Client: The target is a WXG100 family type VII secretion target from Rhodococcus: MSDDTRSVRALVVESHQMAEYAAFVRATADALSSGMTKVDRHIEGLLDSWRGPAATAYREGWNDFHSGAVAVAGALVRMGDLLNEAGVAYSDTDQANARPHSSLNL

The starting minibinder is: MDKKEIIESIEKNKELVLFMGKYVEKAAEKKEFSPKFKDAFKKFKKDVDSFVKEQQEIIDELKKQ

Co-folded model of the target and the binder:
């Protein structure tokens, strides 16, 4: 069984898939962060002139959502970093075991 | 700002949140991601839907005043 295509092609496919995953999760994190910043700016301007119980409820709802969205964006950035490190490890075969990141869980 | 302008601002912010949810939903459609990663995307989508619902309740309350 001299199947060099299995080992070489598997490494190349894994490297390309990891790079595509990393770029995609990073783009998703950037879109979330950009949206969060835009809404924060809009809410800051709104609350300069809007006061009362409804304004307080609106700010609190946004703070809760914002916390969840920041956590998701952070997890996506961290996943992107791990995927990039896996791609480098496949390129430098000796370093494939230098960092355990077989888990893609958030 | 008057009440109409406040409602319009909340509507705009609600639309931005829905857009973020759509972007993440497309991410969840990629087959290459782990089930745990896909579960996080689904949870975020639920958070988007909950936030949108709460903001609509605030809009409706403002319209009653």
């Amino acid at each position: 069984m001299s199947d060099d295509t299995r080992s070489v092609r598997a490494l190349v496919v894994e490297s390309h898939q990891m790079a595509e995953y990393a770029a995609f999760v990073r783009a998703t994190a950037d879109a979330l962060s950009s949206g969060m910043t835009k809404v924060d700016r809009h809410i800051e301007g709104l609350l300069d002139s809007w006061r009362g119980p409804a304004a307080t409820a609106y700010r609190e709802g946004w703070n809760d959502f914002h916390s969840g969205a920041v956590a998701v964006a952070g997890a996506l950035v961290r996943m992107g970093d791990l995927l990039n490190e896996a791609g480098v490890a496949y390129s430098d075969t000796d370093q494939a075991n230098a960092r355990p990141h077989s888990s893609l869980n958030l | 700002m008057d009440k109409k302008e406040i409602i319009e601002s909340i509507e705009k912010n609600k639309e931005l949140v829905l857009f973020m949810g759509k972007y993440v939903e497309k991410a969840a459609e990629k087959k290459e991601f782990s089930p745990k990663f896909k579960d996080a995307f689904k949870k975020f989508k639920k958070d988007v839907d909950s936030f949108v619902k709460e903001q609509q309740e605030i809009i409706d309350e403002l319209k009653k005043q």

Where do they meet?

Consultant: All structures and outcomes here are computed predictions, untested by experiment. The binder's two helices lie along a largely hydrophobic, helical surface that includes the target's Leu32, Trp50, Tyr58, Phe65 and Met79.

Client: The first swap is Ile6Met, in the binder's first helix. Ile6 rests against the target's Leu46 and Trp50. What happens?

Consultant: It brings a large predicted gain and becomes the best design so far. Methionine touches the same residues, while the binder's distant Ser34 gains a backbone hydrogen bond to target Leu106. The local contacts don't explain the gain.

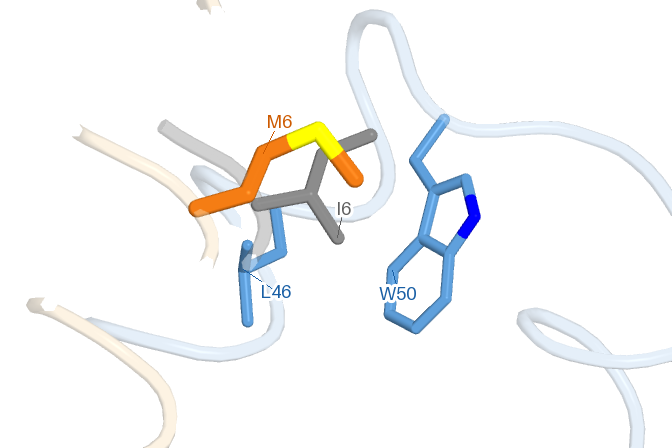
Ile6Met beside target Leu46 and Trp50, with the old side chain gray, the new one orange and target residues blue. These views use one predicted model apiece and draw its polar contacts as dashes; the text follows the consensus of the predictions, so the two can differ.

Client: Keeping Met6, what about Ile10Val? One turn along, Ile10 meets the target's Trp50 and Tyr58.

Consultant: That comes out far behind in the prediction. Valine keeps Tyr58 but loses Trp50, suggesting that it is too short to span both rings.

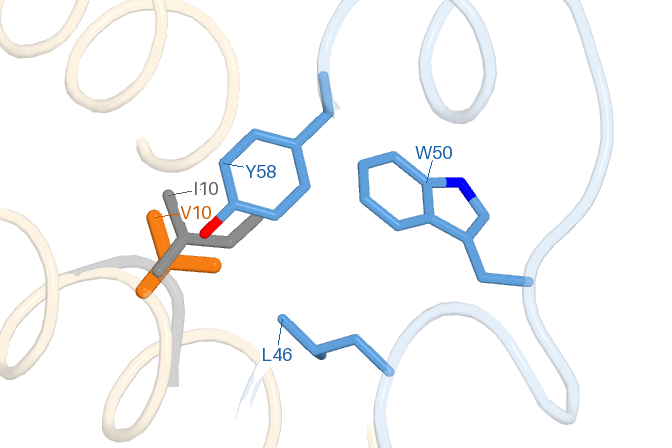
Ile10Val with target Leu46, Trp50 and Tyr58.

Client: And Met6Ile/Ser9Lys/Ala27Leu, all in the first helix? On the target, Met6 touches Leu46 and Trp50, Ser9 touches Leu46, and Ala27 touches Phe24.

Consultant: The predicted loss is large. Leu27 adds target Val25, Thr28 and Leu76, but Lys9 only grazes Leu46, and the binder's Ser34 loses its hydrogen bond. This design alone cannot apportion the blame.

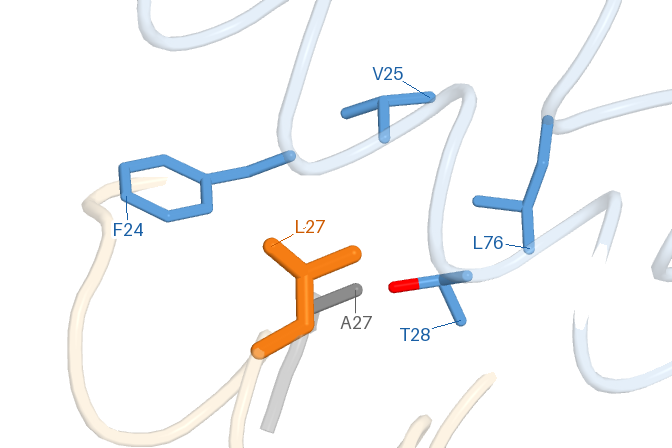
Ala27Leu with target Phe24, Val25, Thr28 and Leu76.

Client: What does Lys31Pro do? Lys31 sits in the binder's connecting loop, without lasting target contact.

Consultant: The prediction is essentially unchanged, and the swap isn't kept. Proline doesn't engage the target either, and the loop seems to tolerate its rigidity.

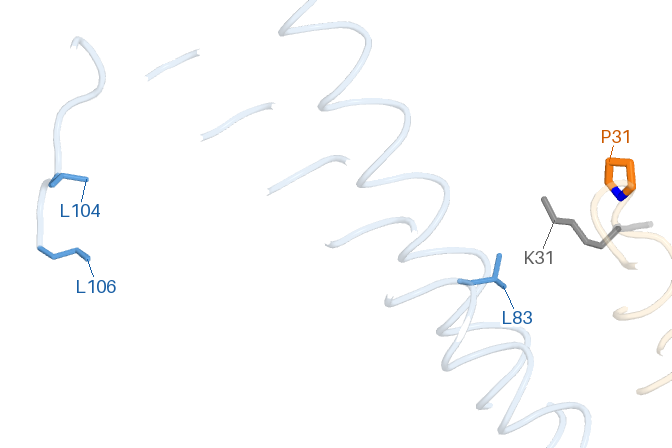
Lys31Pro with target Leu83, Leu104 and Leu106.

Client: How about Ser9Lys/Leu16Glu/Ala27Leu? Leu16, midway along the first helix, contacts target Lys38 and Val39, while Ser9 and Ala27 meet target Leu46 and Phe24, respectively.

Consultant: It falls far behind the best design so far in the prediction. Lys9 retains Leu46, Glu16 keeps only Val39, and Leu27 trades Phe24 for target Val25, Thr28 and Leu76. Contacts with target Val72 and Ala75 slip elsewhere, so the binder may sit differently.

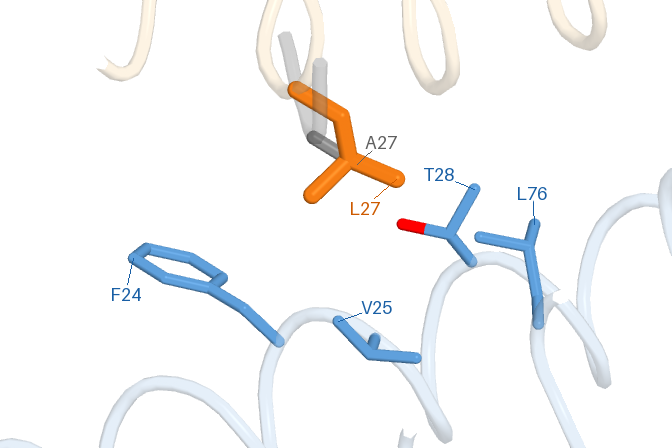
Ala27Leu shown against target Phe24, Val25, Thr28 and Leu76.

Client: In the second helix, Phe37 lies against target Ala75 and Leu106. How does Phe37His fare?

Consultant: It gives a large predicted loss. The binder cannot be placed reliably, so its new contacts are unknown. Histidine may be too polar for this patch.

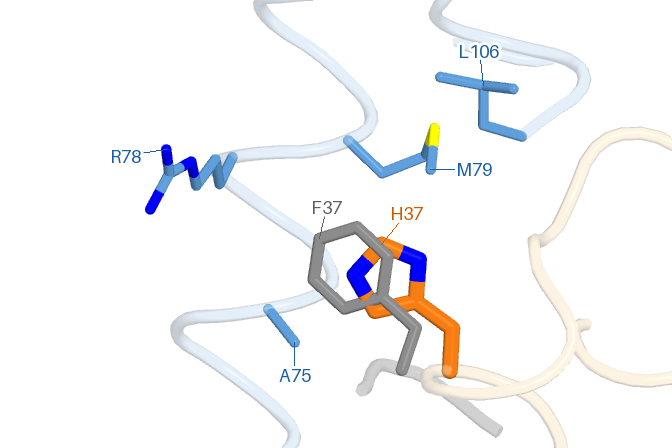
Phe37His with target Ala75, Arg78, Met79 and Leu106.

Client: And Phe33Ile? That loop phenylalanine touches target Met79 and Leu106.

Consultant: The design comes out behind in the prediction. Isoleucine holds Met79 but lets go of Leu106, probably lacking the ring's reach.

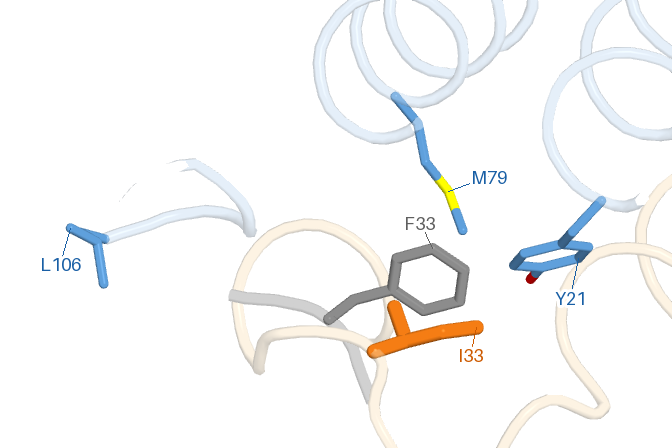
Phe33Ile with target Tyr21, Met79 and Leu106.

Client: What if Phe37Arg replaces the ring beside target Ala75 and Leu106?

Consultant: A large predicted loss follows. Arginine ends up near the target's Arg78, so repulsion between positive charges likely compounds the loss of hydrophobic packing.

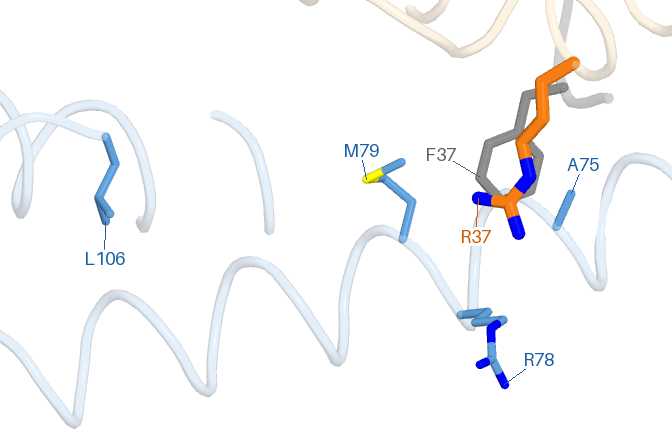
Phe37Arg with target Ala75, Arg78, Met79 and Leu106.

Client: Further along the second helix, Phe51 sits among target Tyr58, Gly61, Trp62 and Phe65. What about Phe51Arg?

Consultant: It lands far behind in the prediction, with no dependable binding arrangement. Presumably this aromatic hollow suits a flat, nonpolar ring much better than a buried charge.

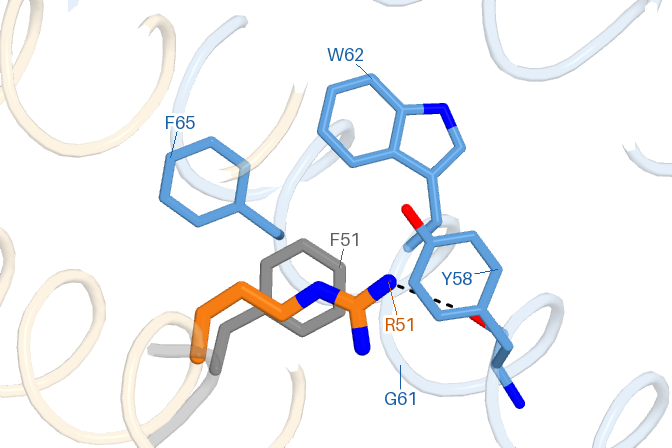
Phe51Arg with target Tyr58, Gly61, Trp62 and Phe65.

Client: What does Ser9Lys do alone, where serine touches target Leu46?

Consultant: By itself it causes a large predicted loss. Lysine still meets Leu46, but the binder's Ile10 loses target Trp50, and its Ser34 and Gln55 lose hydrogen bonds. The long, charged side chain may shift the binder, and could have contributed to both earlier combined losses.

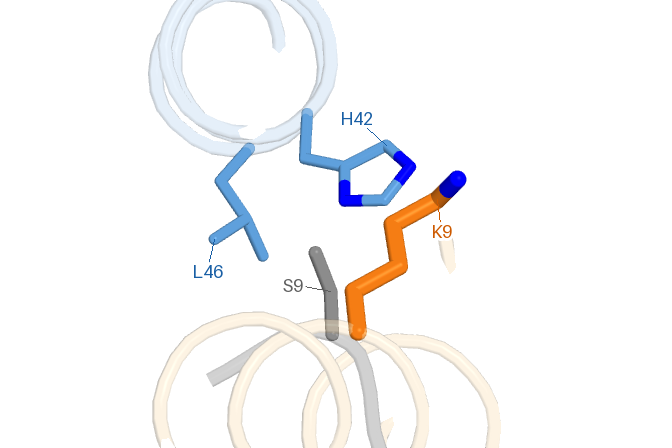
Ser9Lys with target His42 and Leu46.

Client: And Val48Ile? Val48, in the second helix, leans on target Phe65.

Consultant: The prediction puts it far behind. Isoleucine keeps Phe65, but the binder's Asp47 loses that ring, and its Ser34 and Phe37 lose their links to target Leu106. Perhaps there is no room for another carbon.

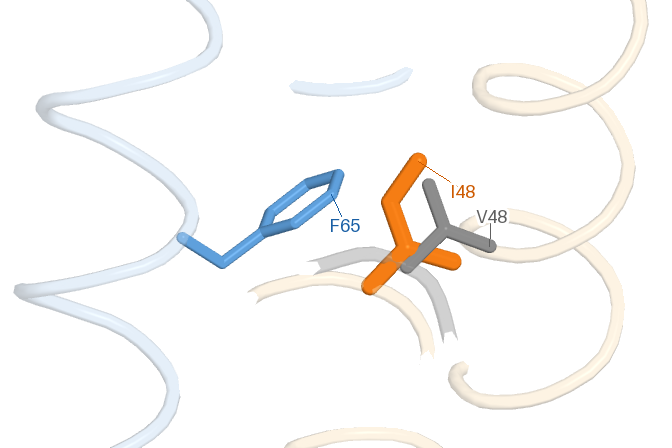
Val48Ile with target Phe65.

Client: How about Asn13His/Leu16Glu/Glu54Leu? In the first helix, Asn13 touches target Val39 and His42 and hydrogen-bonds to His42 and Tyr58, while Leu16 meets target Lys38 and Val39. In the second, Glu54 just brushes target Gly61.

Consultant: This comes out ahead in the prediction and, with Met6 retained, becomes the best design so far. His13 preserves asparagine's interactions and adds target Ile43, Glu16 adds a salt bridge to Lys38, and Leu54 reaches target Ala57. The binder's Met6 and Ser9 slip off target Leu46. Charge pairing and added packing may both help, but no swap can be credited separately.

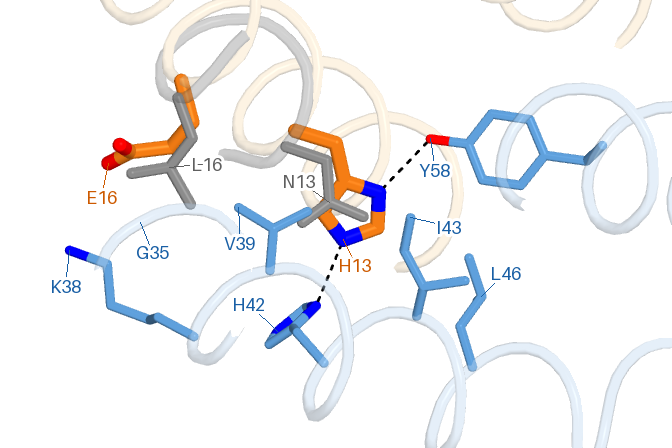
Asn13His/Leu16Glu with target residues including Lys38, Val39, His42, Ile43 and Tyr58.

Client: From there, what about Ser9Lys/Phe37Leu/Ala40Glu? Ser9 now skims target His42, Phe37 contacts target Ala75, Met79, Leu82 and Leu106, and nearby Ala40 grazes target Val72 and Ala75.

Consultant: It is a predicted loss. Leu37 keeps only Ala75 and Met79, while Lys9 and Glu40 make just glancing contact. The missing ring may matter, though the added charges could too.

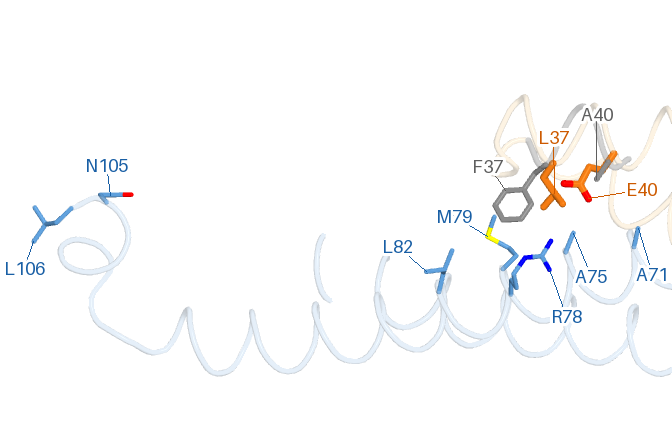
Phe37Leu/Ala40Glu with target residues including Ala71, Ala75, Met79, Leu82 and Leu106.

Client: And Glu16Leu/Val48Ala/Leu54Glu? Glu16 pairs with target Lys38, Val48 touches target Phe65, and Leu54 touches target Ala57.

Consultant: That trails far behind in the prediction. The salt bridge disappears, Glu54 finds no stable partner, and the binder's His13 loses its hydrogen bond to target His42. Ala48 still meets Phe65 but may fill the space poorly. These effects can't be separated.

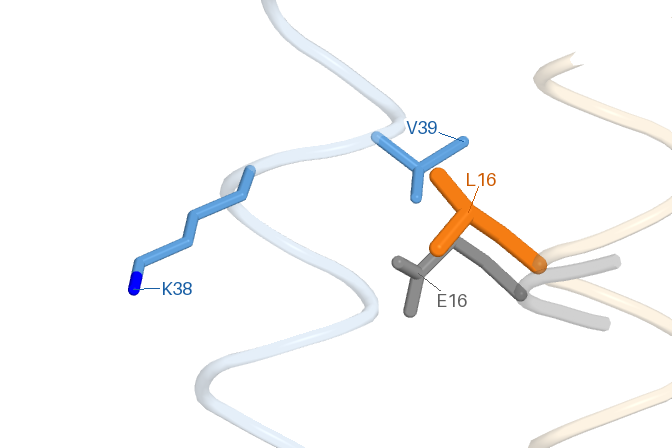
Glu16Leu with target Lys38 and Val39.

Client: Val24, in the first helix, contacts target Val72. What happens with Val24Phe?

Consultant: The result is a predicted loss. The ring reaches target Thr28, Leu32 and Leu76, but the binder's Met20 loses Leu32, and its His13 loses target Val39 and the His42 hydrogen bond. The added bulk seems to displace existing interactions.

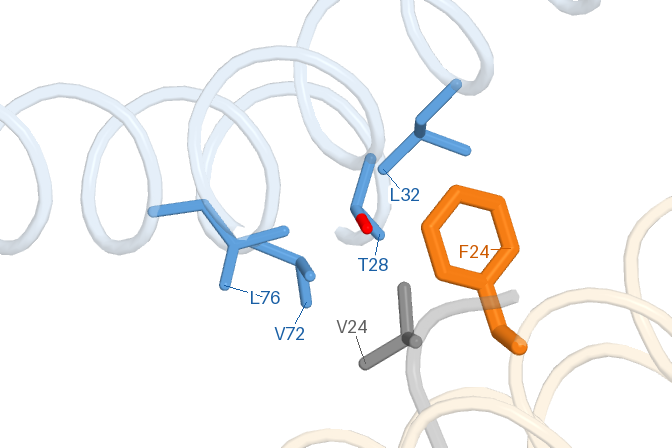
Val24Phe with target Thr28, Leu32, Val72 and Leu76.

Client: What about Ile10Ser/Glu32Phe/Leu54Glu? Ile10 spans target Trp50 and Tyr58, Glu32 in the loop hardly reaches target Leu106, and Leu54 meets target Ala57.

Consultant: It ends up behind in the prediction. Phe32 picks up target Tyr21 and Val25, but Ser10 loses Trp50 and Glu54 loses Ala57. The hydrophobic contact given up may outweigh what the loop adds.

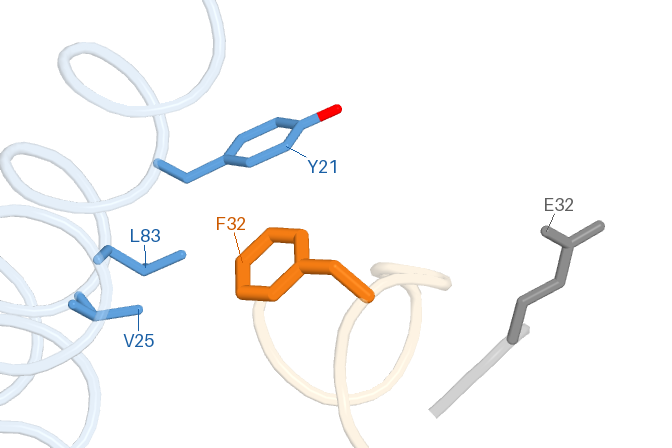
Glu32Phe with target Tyr21, Val25 and Leu83, the old binder overlaid on the new pose.

Client: And Met6Ile alone, now that Met6 rests only on target Trp50?

Consultant: It is about level in the prediction, so Met6 stays. Isoleucine also touches Trp50, although the binder's Ser34 loses its hydrogen bond. Methionine's earlier advantage apparently depends on the surrounding sequence.

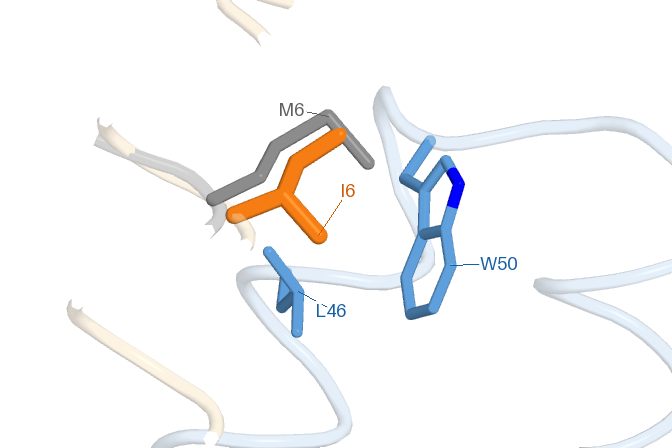
Met6Ile with target Leu46 and Trp50.

Client: Which design is best overall?

Consultant: Ile6Met/Asn13His/Leu16Glu/Glu54Leu, a large predicted gain over the start, with a confidently modelled interface: MDKKEMIESIEKHKEEVLFMGKYVEKAAEKKEFSPKFKDAFKKFKKDVDSFVKLQQEIIDELKKQ

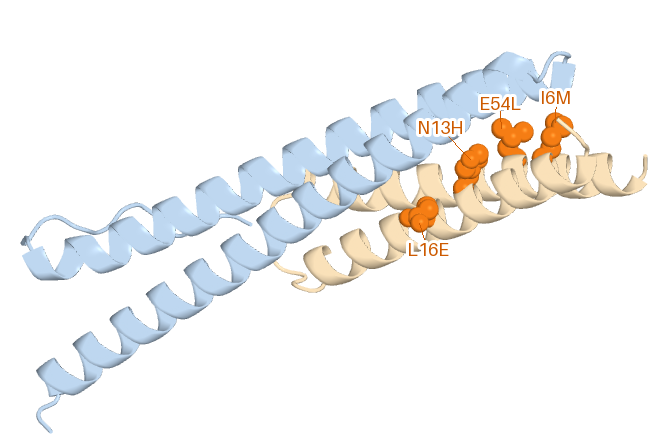
The final complex, with the target pale blue, the binder pale orange and side chains changed from the start as orange spheres.

Client: What does this target want from a binder?

Consultant: The predictions favor a long, closely fitted hydrophobic face. At one end, binder position 6 takes methionine, or isoleucine in the final setting, against target Trp50, and Ile10 spans target Trp50 and Tyr58. Centrally, the binder's aromatic Phe51 and compact Val48 meet target Phe65, as do its Met20 and Phe44, which no swap tests. At the other end, phenylalanines at binder positions 33 and 37 cover target Met79 and Leu106.

They also favor, as a set, a hydrogen-bonding histidine at binder position 13, glutamate at 16 facing target Lys38, and leucine at 54 against target Ala57.

In the binder, they argue against lysine at 9, shortening 10, enlarging 24 or 48, histidine or arginine at 37, and arginine at 51. Extra contacts at one position are no promise of a predicted gain when the fit loosens elsewhere.